A leucine in a helix near the N-terminus of the target, a Rieske domain-containing protein from Pseudomonadales, marks the site studied here. A second leucine adjoins it, and glutamate-rich loops lie nearby. The starting design was a helical minibinder of 92 residues. All structures and changes in binding were computed, and none was confirmed by measurement.

Target sequence: MFVPLERLLNLEEGYRQRFLIKGLPIVLMVIEGKHILFEDRCPHQGASLFQGALTSDSIRCPRHGFEFDVHTGKAVNANCPELKLLNPAYERDRIGIDL

Starting design: NAKERREAVVKKAERMARALENNLLAVVKGSKGEGIRELLKRFVKKKRKNFERFLEEAEKAGIKVDKEELRKMYEKRIKEILKVLEKLIKKQ

Modelled complex:
Amino acid sequence: MFVPLERLLNLEEGYRQRFLIKGLPIVLMVIEGKHILFEDRCPHQGASLFQGALTSDSIRCPRHGFEFDVHTGKAVNANCPELKLLNPAYERDRIGIDL
Amino acid sequence: NAKERREAVVKKAERMARALENNLLAVVKGSKGEGIRELLKRFVKKKRKNFERFLEEAEKAGIKVDKEELRKMYEKRIKEILKVLEKLIKKQ
Repeated sequence: MFVPLERLLNLEEGYRQRFLIKGLPIVLMVIEGKHILFEDRCPHQGASLFQGALTSDSIRCPRHGFEFDVHTGKAVNANCPELKLLNPAYERDRIGIDL
Repeated sequence: NAKERREAVVKKAERMARALENNLLAVVKGSKGEGIRELLKRFVKKKRKNFERFLEEAEKAGIKVDKEELRKMYEKRIKEILKVLEKLIKKQ
């Protein structure tokens, strides 16, 4: 089932928005023209990454400073489980996810 | 500092072109032939308006860039992606 998140017309470089879909927090970002989706729960202790600083292609958890590559989900500065990446889906003028 | 600001504007203009290309591709992926060309026209119109606003903001900030060169780059990218997308639409 397609769940829409955003109109494609609104997706400019630097876009960052948080969504809550059936209890699942999700962040949508646009980096270098790529559409990036991930569960907004730091793998360490579940803190939101939405307010995290973005350095190059890594987002930094504001709670404990773990950094994750947004393209692979891998922690770059710690031995930590991976960030859960989601695959974007597209329908008409919308980006979303298939549940 | 001034060189860095100019380079940042140029780099952002290029990112806006890549985002435009990805957005238009997503429209074609999500549509099954009905009204797709009208959607593309609406997207391009909005993206042109946003690009002009970006150039105006850089000018207001005192950043010296070749706006006409950036416009030409952006229009070239629009023309190129639309040619690719027309081929994809015809395959549908």

Initially, the binder's first helix formed salt bridges from Arg15 to target Glu13 and Glu32, and from Arg18 to Glu32. Further along it, Asn22 hydrogen-bonded to the backbone of target Gly33, Asn23 to the Leu8 backbone and His35, and Gly30 to the Arg92 backbone. The second helix covered target Leu8 and Leu9 and reached Glu12. All mutations below were in the binder.

In round 1, Phe43Ala was predicted to leave binding about the same. The phenylalanine in the second helix had rested against target Leu8, Leu9 and Asp93, whereas alanine only grazed Leu9. Binder Arg42 moved against Leu9, which may have offset the missing ring. The starting design was retained.

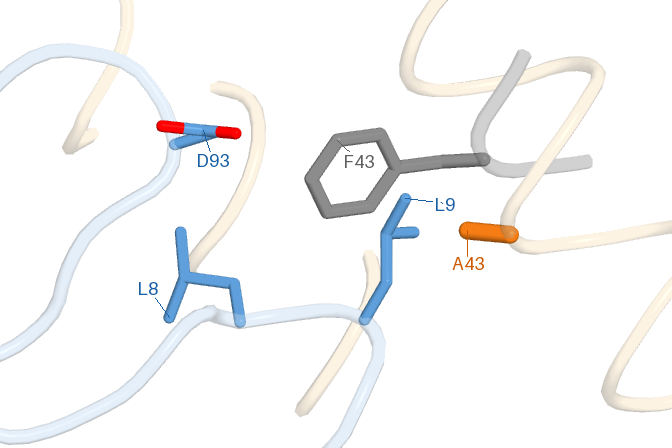
Phe43Ala beside target Leu8, Leu9 and Asp93, with the old side chain in gray, the new one in orange and target residues in blue. Each close-up shows one of several predicted models, with close polar atoms joined by dashes; the text follows the consensus of the predictions, so the two can differ.

Round 2 tested Lys47Arg, with no appreciable change in predicted binding. The lysine, one turn further along, had formed a salt bridge with target Glu12. Arginine kept the positive charge but simply lay against that glutamate, suggesting that the bridge contributed little.

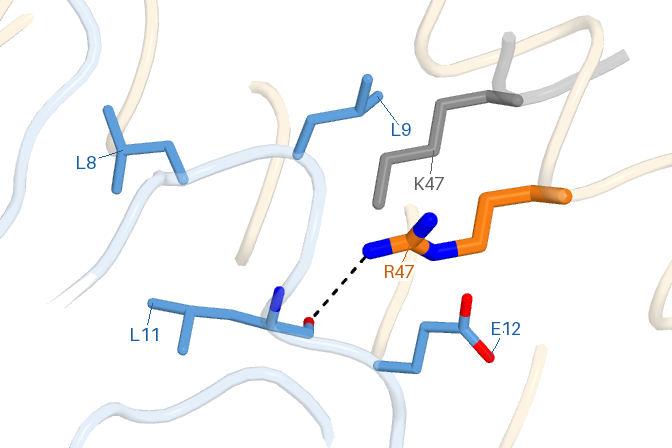
Lys47Arg near target Leu8, Leu9, Leu11 and Glu12.

Lys47Pro, in round 3, was also predicted to bind about as tightly as the start. Proline gave up the salt bridge and only brushed target Leu9, while binder Arg18 gained contact with Gly33. Although proline usually disrupts helices, it carried no evident penalty here.

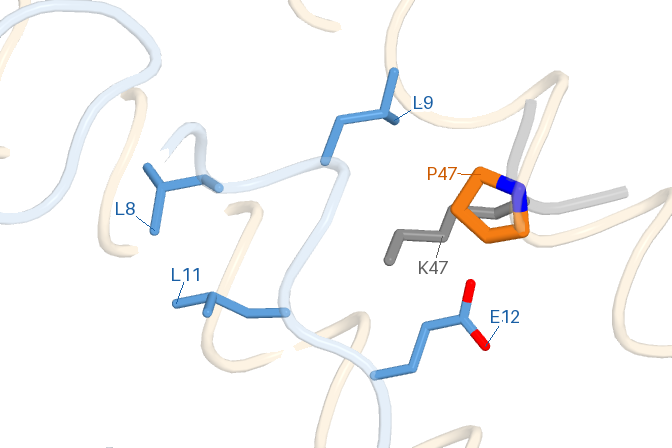
Lys47Pro with target Leu8, Leu9, Leu11 and Glu12.

In round 4, Ala26Glu had little effect on predicted binding. Alanine in the first helix had sat against target Leu8 and Tyr90. The longer, charged glutamate lay against target Lys34 instead, and binder Arg15 lost its salt bridge to Glu32. This exchange of contacts was not carried forward.

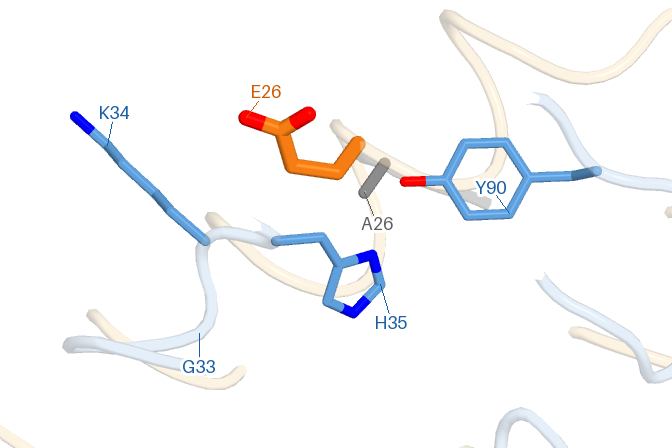
Ala26Glu near target Gly33, Lys34, His35 and Tyr90, with the old binder laid onto the new pose.

Round 5 combined Met16Asn/Asn23Tyr/Val27Glu, which was predicted to weaken binding greatly. No reliable binding arrangement emerged. In the first helix, Met16 had made no consistent contact, Val27 had grazed target Leu8 and Arg92, and Asn23 had bonded to Leu8 and His35. Replacing that small amide with a bulky ring was a plausible cause, but the three mutations were not separated.

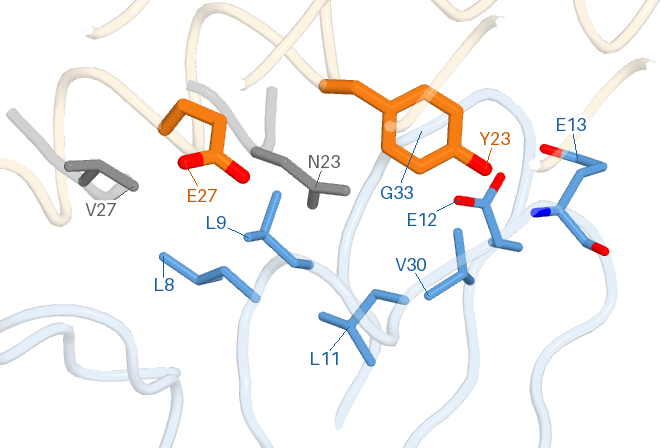
Asn23Tyr and Val27Glu with target Leu8, Leu9, Leu11, Glu12, Glu13, Val30 and Gly33.

With Ala19Ser/Val27Ile/Glu34Gln in round 6, predicted binding was essentially unchanged. Serine kept light contact with target Leu11 and Gly33 but no longer reached Glu13, and isoleucine skimmed Leu8 and Arg92 as valine had. Binder loop position 34 remained out of steady contact. Binder Lys47 gained packing and a hydrogen bond to the backbone of target Leu9, without apparent benefit.

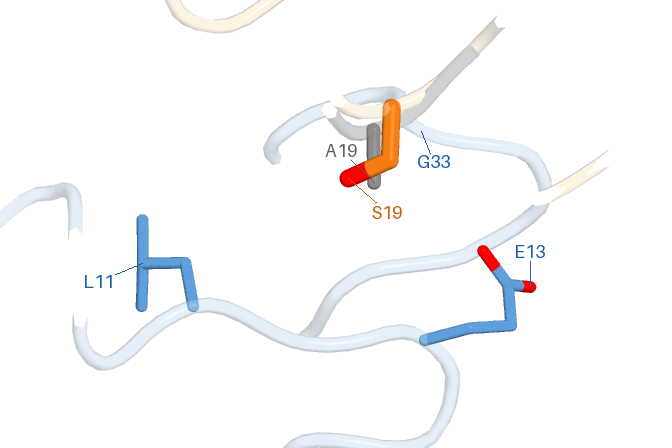
Ala19Ser beside target Leu11, Glu13 and Gly33.

Round 7 introduced Glu34Lys, and the variant was predicted to bind much as before. Neither side chain engaged the target consistently, which probably explained why reversing the charge in this loop mattered so little. The start remained the best design so far.

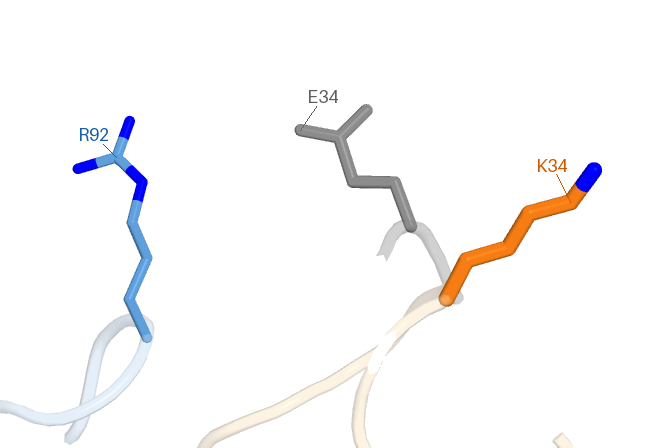
Glu34Lys with target Arg92.

In round 8, Lys47Gly was predicted to strengthen binding. Glycine abandoned the salt bridge to target Glu12 and made no steady contact of its own. Elsewhere, binder Lys29 settled against Tyr90, and Arg15 lost its bridge to Glu32. Removing the charge was unlikely to be the whole reason, since proline had done so without a gain. A small adjustment in the seating of the helices was possible, but the contacts did not establish a cause. This variant became the best design so far.

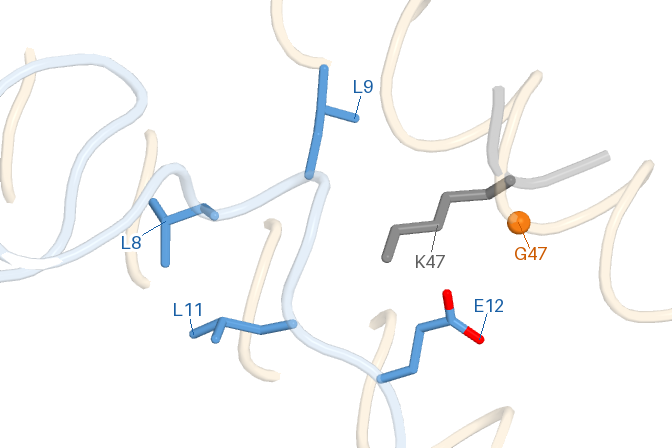
Lys47Gly near target Leu8, Leu9, Leu11 and Glu12.

The round 9 variant, Asn23Glu, was predicted to bind far more weakly. In the best design so far, the asparagine hydrogen-bonded to target His35 and the backbones of Leu8 and Leu11. Glutamate lost these bonds and met Gly33 instead, through packing and a backbone hydrogen bond. The binder shifted, and new contacts from Ala19 and Asn22 came as Arg15 lost its hold on target Glu13 and Glu32. Asparagine can donate hydrogen bonds to backbone carbonyls, whereas a charged glutamate side chain cannot, so the amide probably fixed the helix in place.

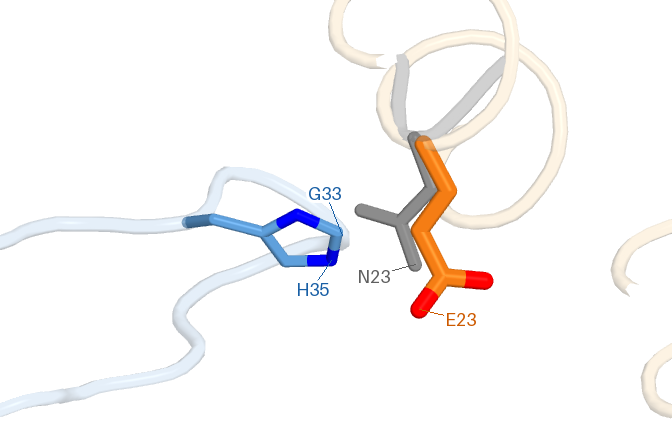
Asn23Glu near target Gly33 and His35, with the old binder laid onto the new pose.

Round 10 brought together Ala19Glu/Leu39Lys/Lys46Arg and sharply weakened predicted binding. The complex could no longer be modelled with confidence. Previously, Ala19 had lain close to target Glu13 and Gly33, Leu39 had rested on Arg92, and Lys46 had packed against Leu9 and bonded to its backbone. Placing glutamate near Glu13 and lysine near Arg92 may have set like charges against each other, though neither mutation was tested alone.

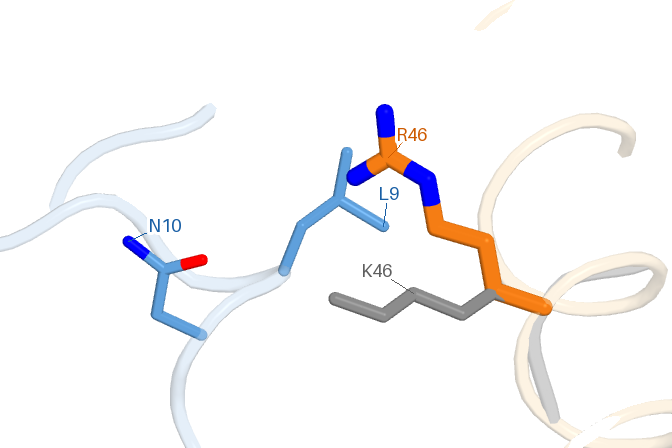
Lys46Arg near target Leu9 and Asn10, with the variant laid onto the earlier design's pose.

Ala26Gly, in round 11, was predicted to bind more tightly. Without the methyl group, packing against target Leu8 and Tyr90 gave way to light contact with those residues and Arg92. Binder Arg15 regained its salt bridge to Glu32, and Arg18 added a hydrogen bond to that residue's backbone. Glycine may have let the first helix settle more favorably against the target. The mutation was kept alongside Lys47Gly.

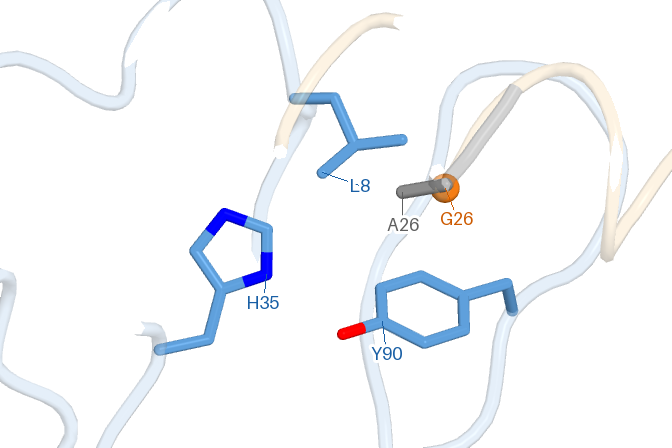
Ala26Gly beside target Leu8, His35 and Tyr90.

For Phe43Lys in round 12, the prediction was much weaker binding. Lysine still lay against target Leu8 and Leu9 and bonded to the Leu8 backbone, but lost contact with Asp93. The binder moved: Arg15 stopped packing against target Glu13, Arg18 lost its backbone bond to Glu32, and Asn22 switched its hydrogen bond from Gly33 to Glu32. Since alanine had been tolerated, a charge on the leucine patch was a likelier cause than loss of the ring.

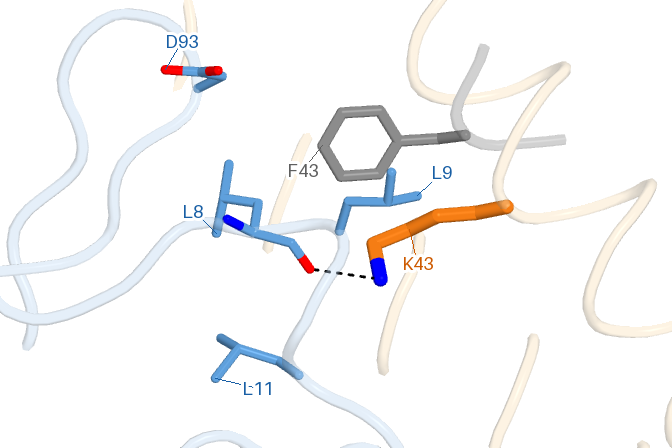
Phe43Lys with target Leu8, Leu9, Leu11 and Asp93.

In round 13, Lys91Gln made no real difference to predicted binding and was not retained. This position in the third helix had no steady contact with the target before or after the mutation.

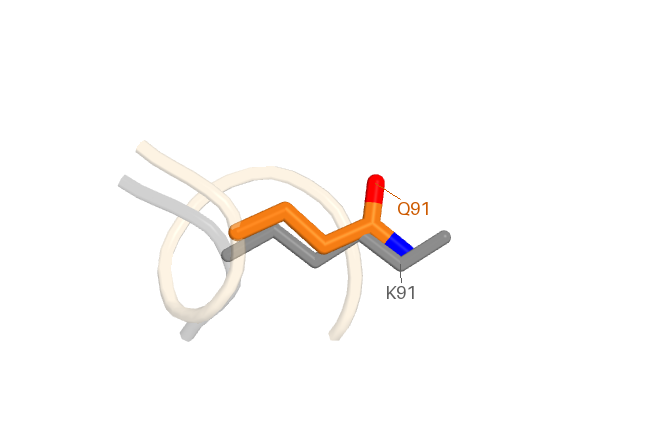
Lys91Gln, with no target residue close enough to be drawn.

Round 14 tested Arg42Gln/Lys46Arg/Phe51Leu, which was predicted to strengthen binding. All three lay in the second helix. Glutamine grazed target Leu9 as Arg42 had, Arg46 kept the packing on Leu9 without the lysine's backbone bond, and position 51 remained out of steady contact. Binder Leu39 regained contact with Arg92, while the bridge from Arg15 to Glu32 disappeared again. No single mutation could be credited, but the result suggested that Lys46Arg had not by itself caused the loss in round 10. All three entered the best design so far.

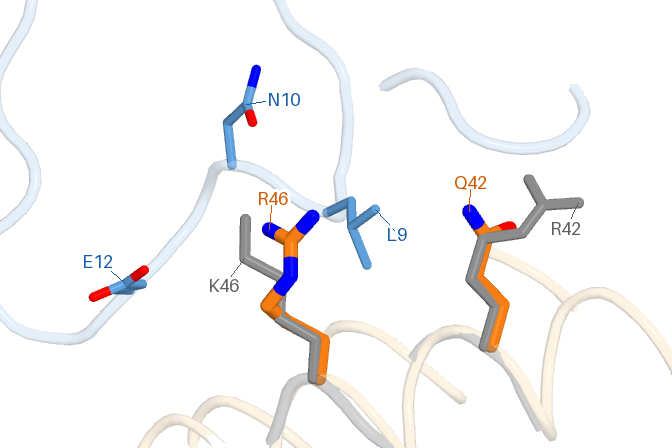
Lys46Arg and Arg42Gln near target Leu9, Asn10 and Glu12.

In round 15, Phe43Trp was predicted to weaken binding substantially. Tryptophan still covered target Leu8 and Leu9 but lost contact with Asp93, and binder Leu39 came away from Arg92. Alanine had also lacked the Asp93 contact, so the larger ring more probably fitted poorly and displaced its neighbor.

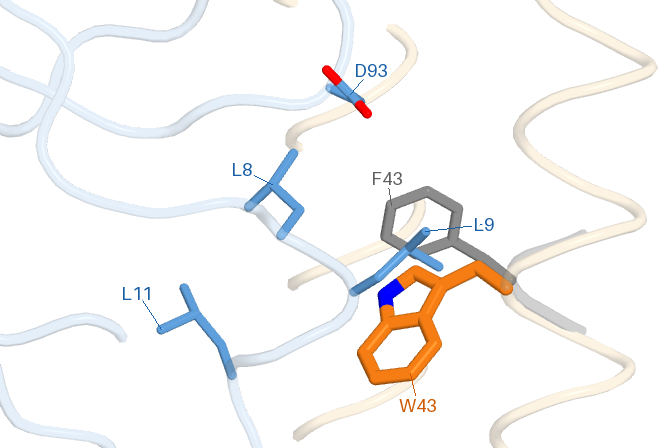
Phe43Trp beside target Leu8, Leu9, Leu11 and Asp93.

Gly26Leu, in round 16, was predicted to bind more weakly. Leucine restored packing on target Leu8 and Tyr90, binder Arg15 bridged to Glu32, and Arg46 bonded to Asn10. However, Arg18 lost its backbone bond to target Glu32, Lys29 left Tyr90, and Leu39 left Arg92. A bulky group held against this surface may have propped the binder away, a problem glutamate could have avoided by turning toward target Lys34. Glycine was retained.

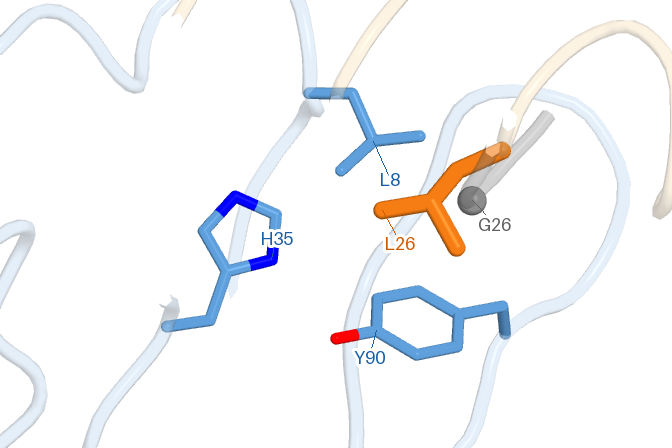
Gly26Leu with target Leu8, His35 and Tyr90.

The best design overall came from round 14 and carried Ala26Gly/Arg42Gln/Lys46Arg/Lys47Gly/Phe51Leu. It was predicted to bind far more tightly than the start, with a confidently modelled interface.

Final design: NAKERREAVVKKAERMARALENNLLGVVKGSKGEGIRELLKQFVKRGRKNLERFLEEAEKAGIKVDKEELRKMYEKRIKEILKVLEKLIKKQ

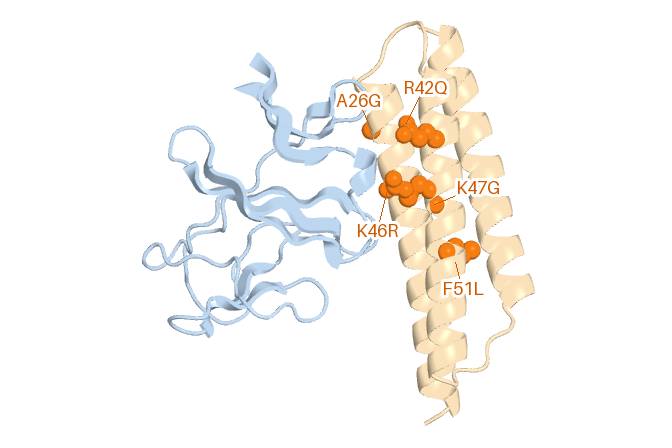
The whole final complex, with the target in pale blue, the binder in pale orange and side chains that differ from the start as orange spheres.

For this target, the predictions favored a first helix held by polar contacts: Asn23 bonded to target Leu8, Leu11 and His35, Asn22 to Gly33, and Gly30 to the Arg92 backbone. Arginines at binder positions 15 and 18 complemented target Glu13 and Glu32, although the bridge from Arg15 to Glu32 did not track the outcomes. Glycine was preferred at binder positions 26 and 47, even at the cost of direct contacts. Phe43 suited the target's leucine pair, with alanine tolerated, and the best design also placed Arg46 on Leu9, Leu39 on Arg92 and Lys29 on Tyr90. The predictions argued against replacing Asn23, against lysine or tryptophan at position 43, and against leucine at position 26. Less certainly, they disfavored charges at positions 19 and 39 that matched those of the facing target residues.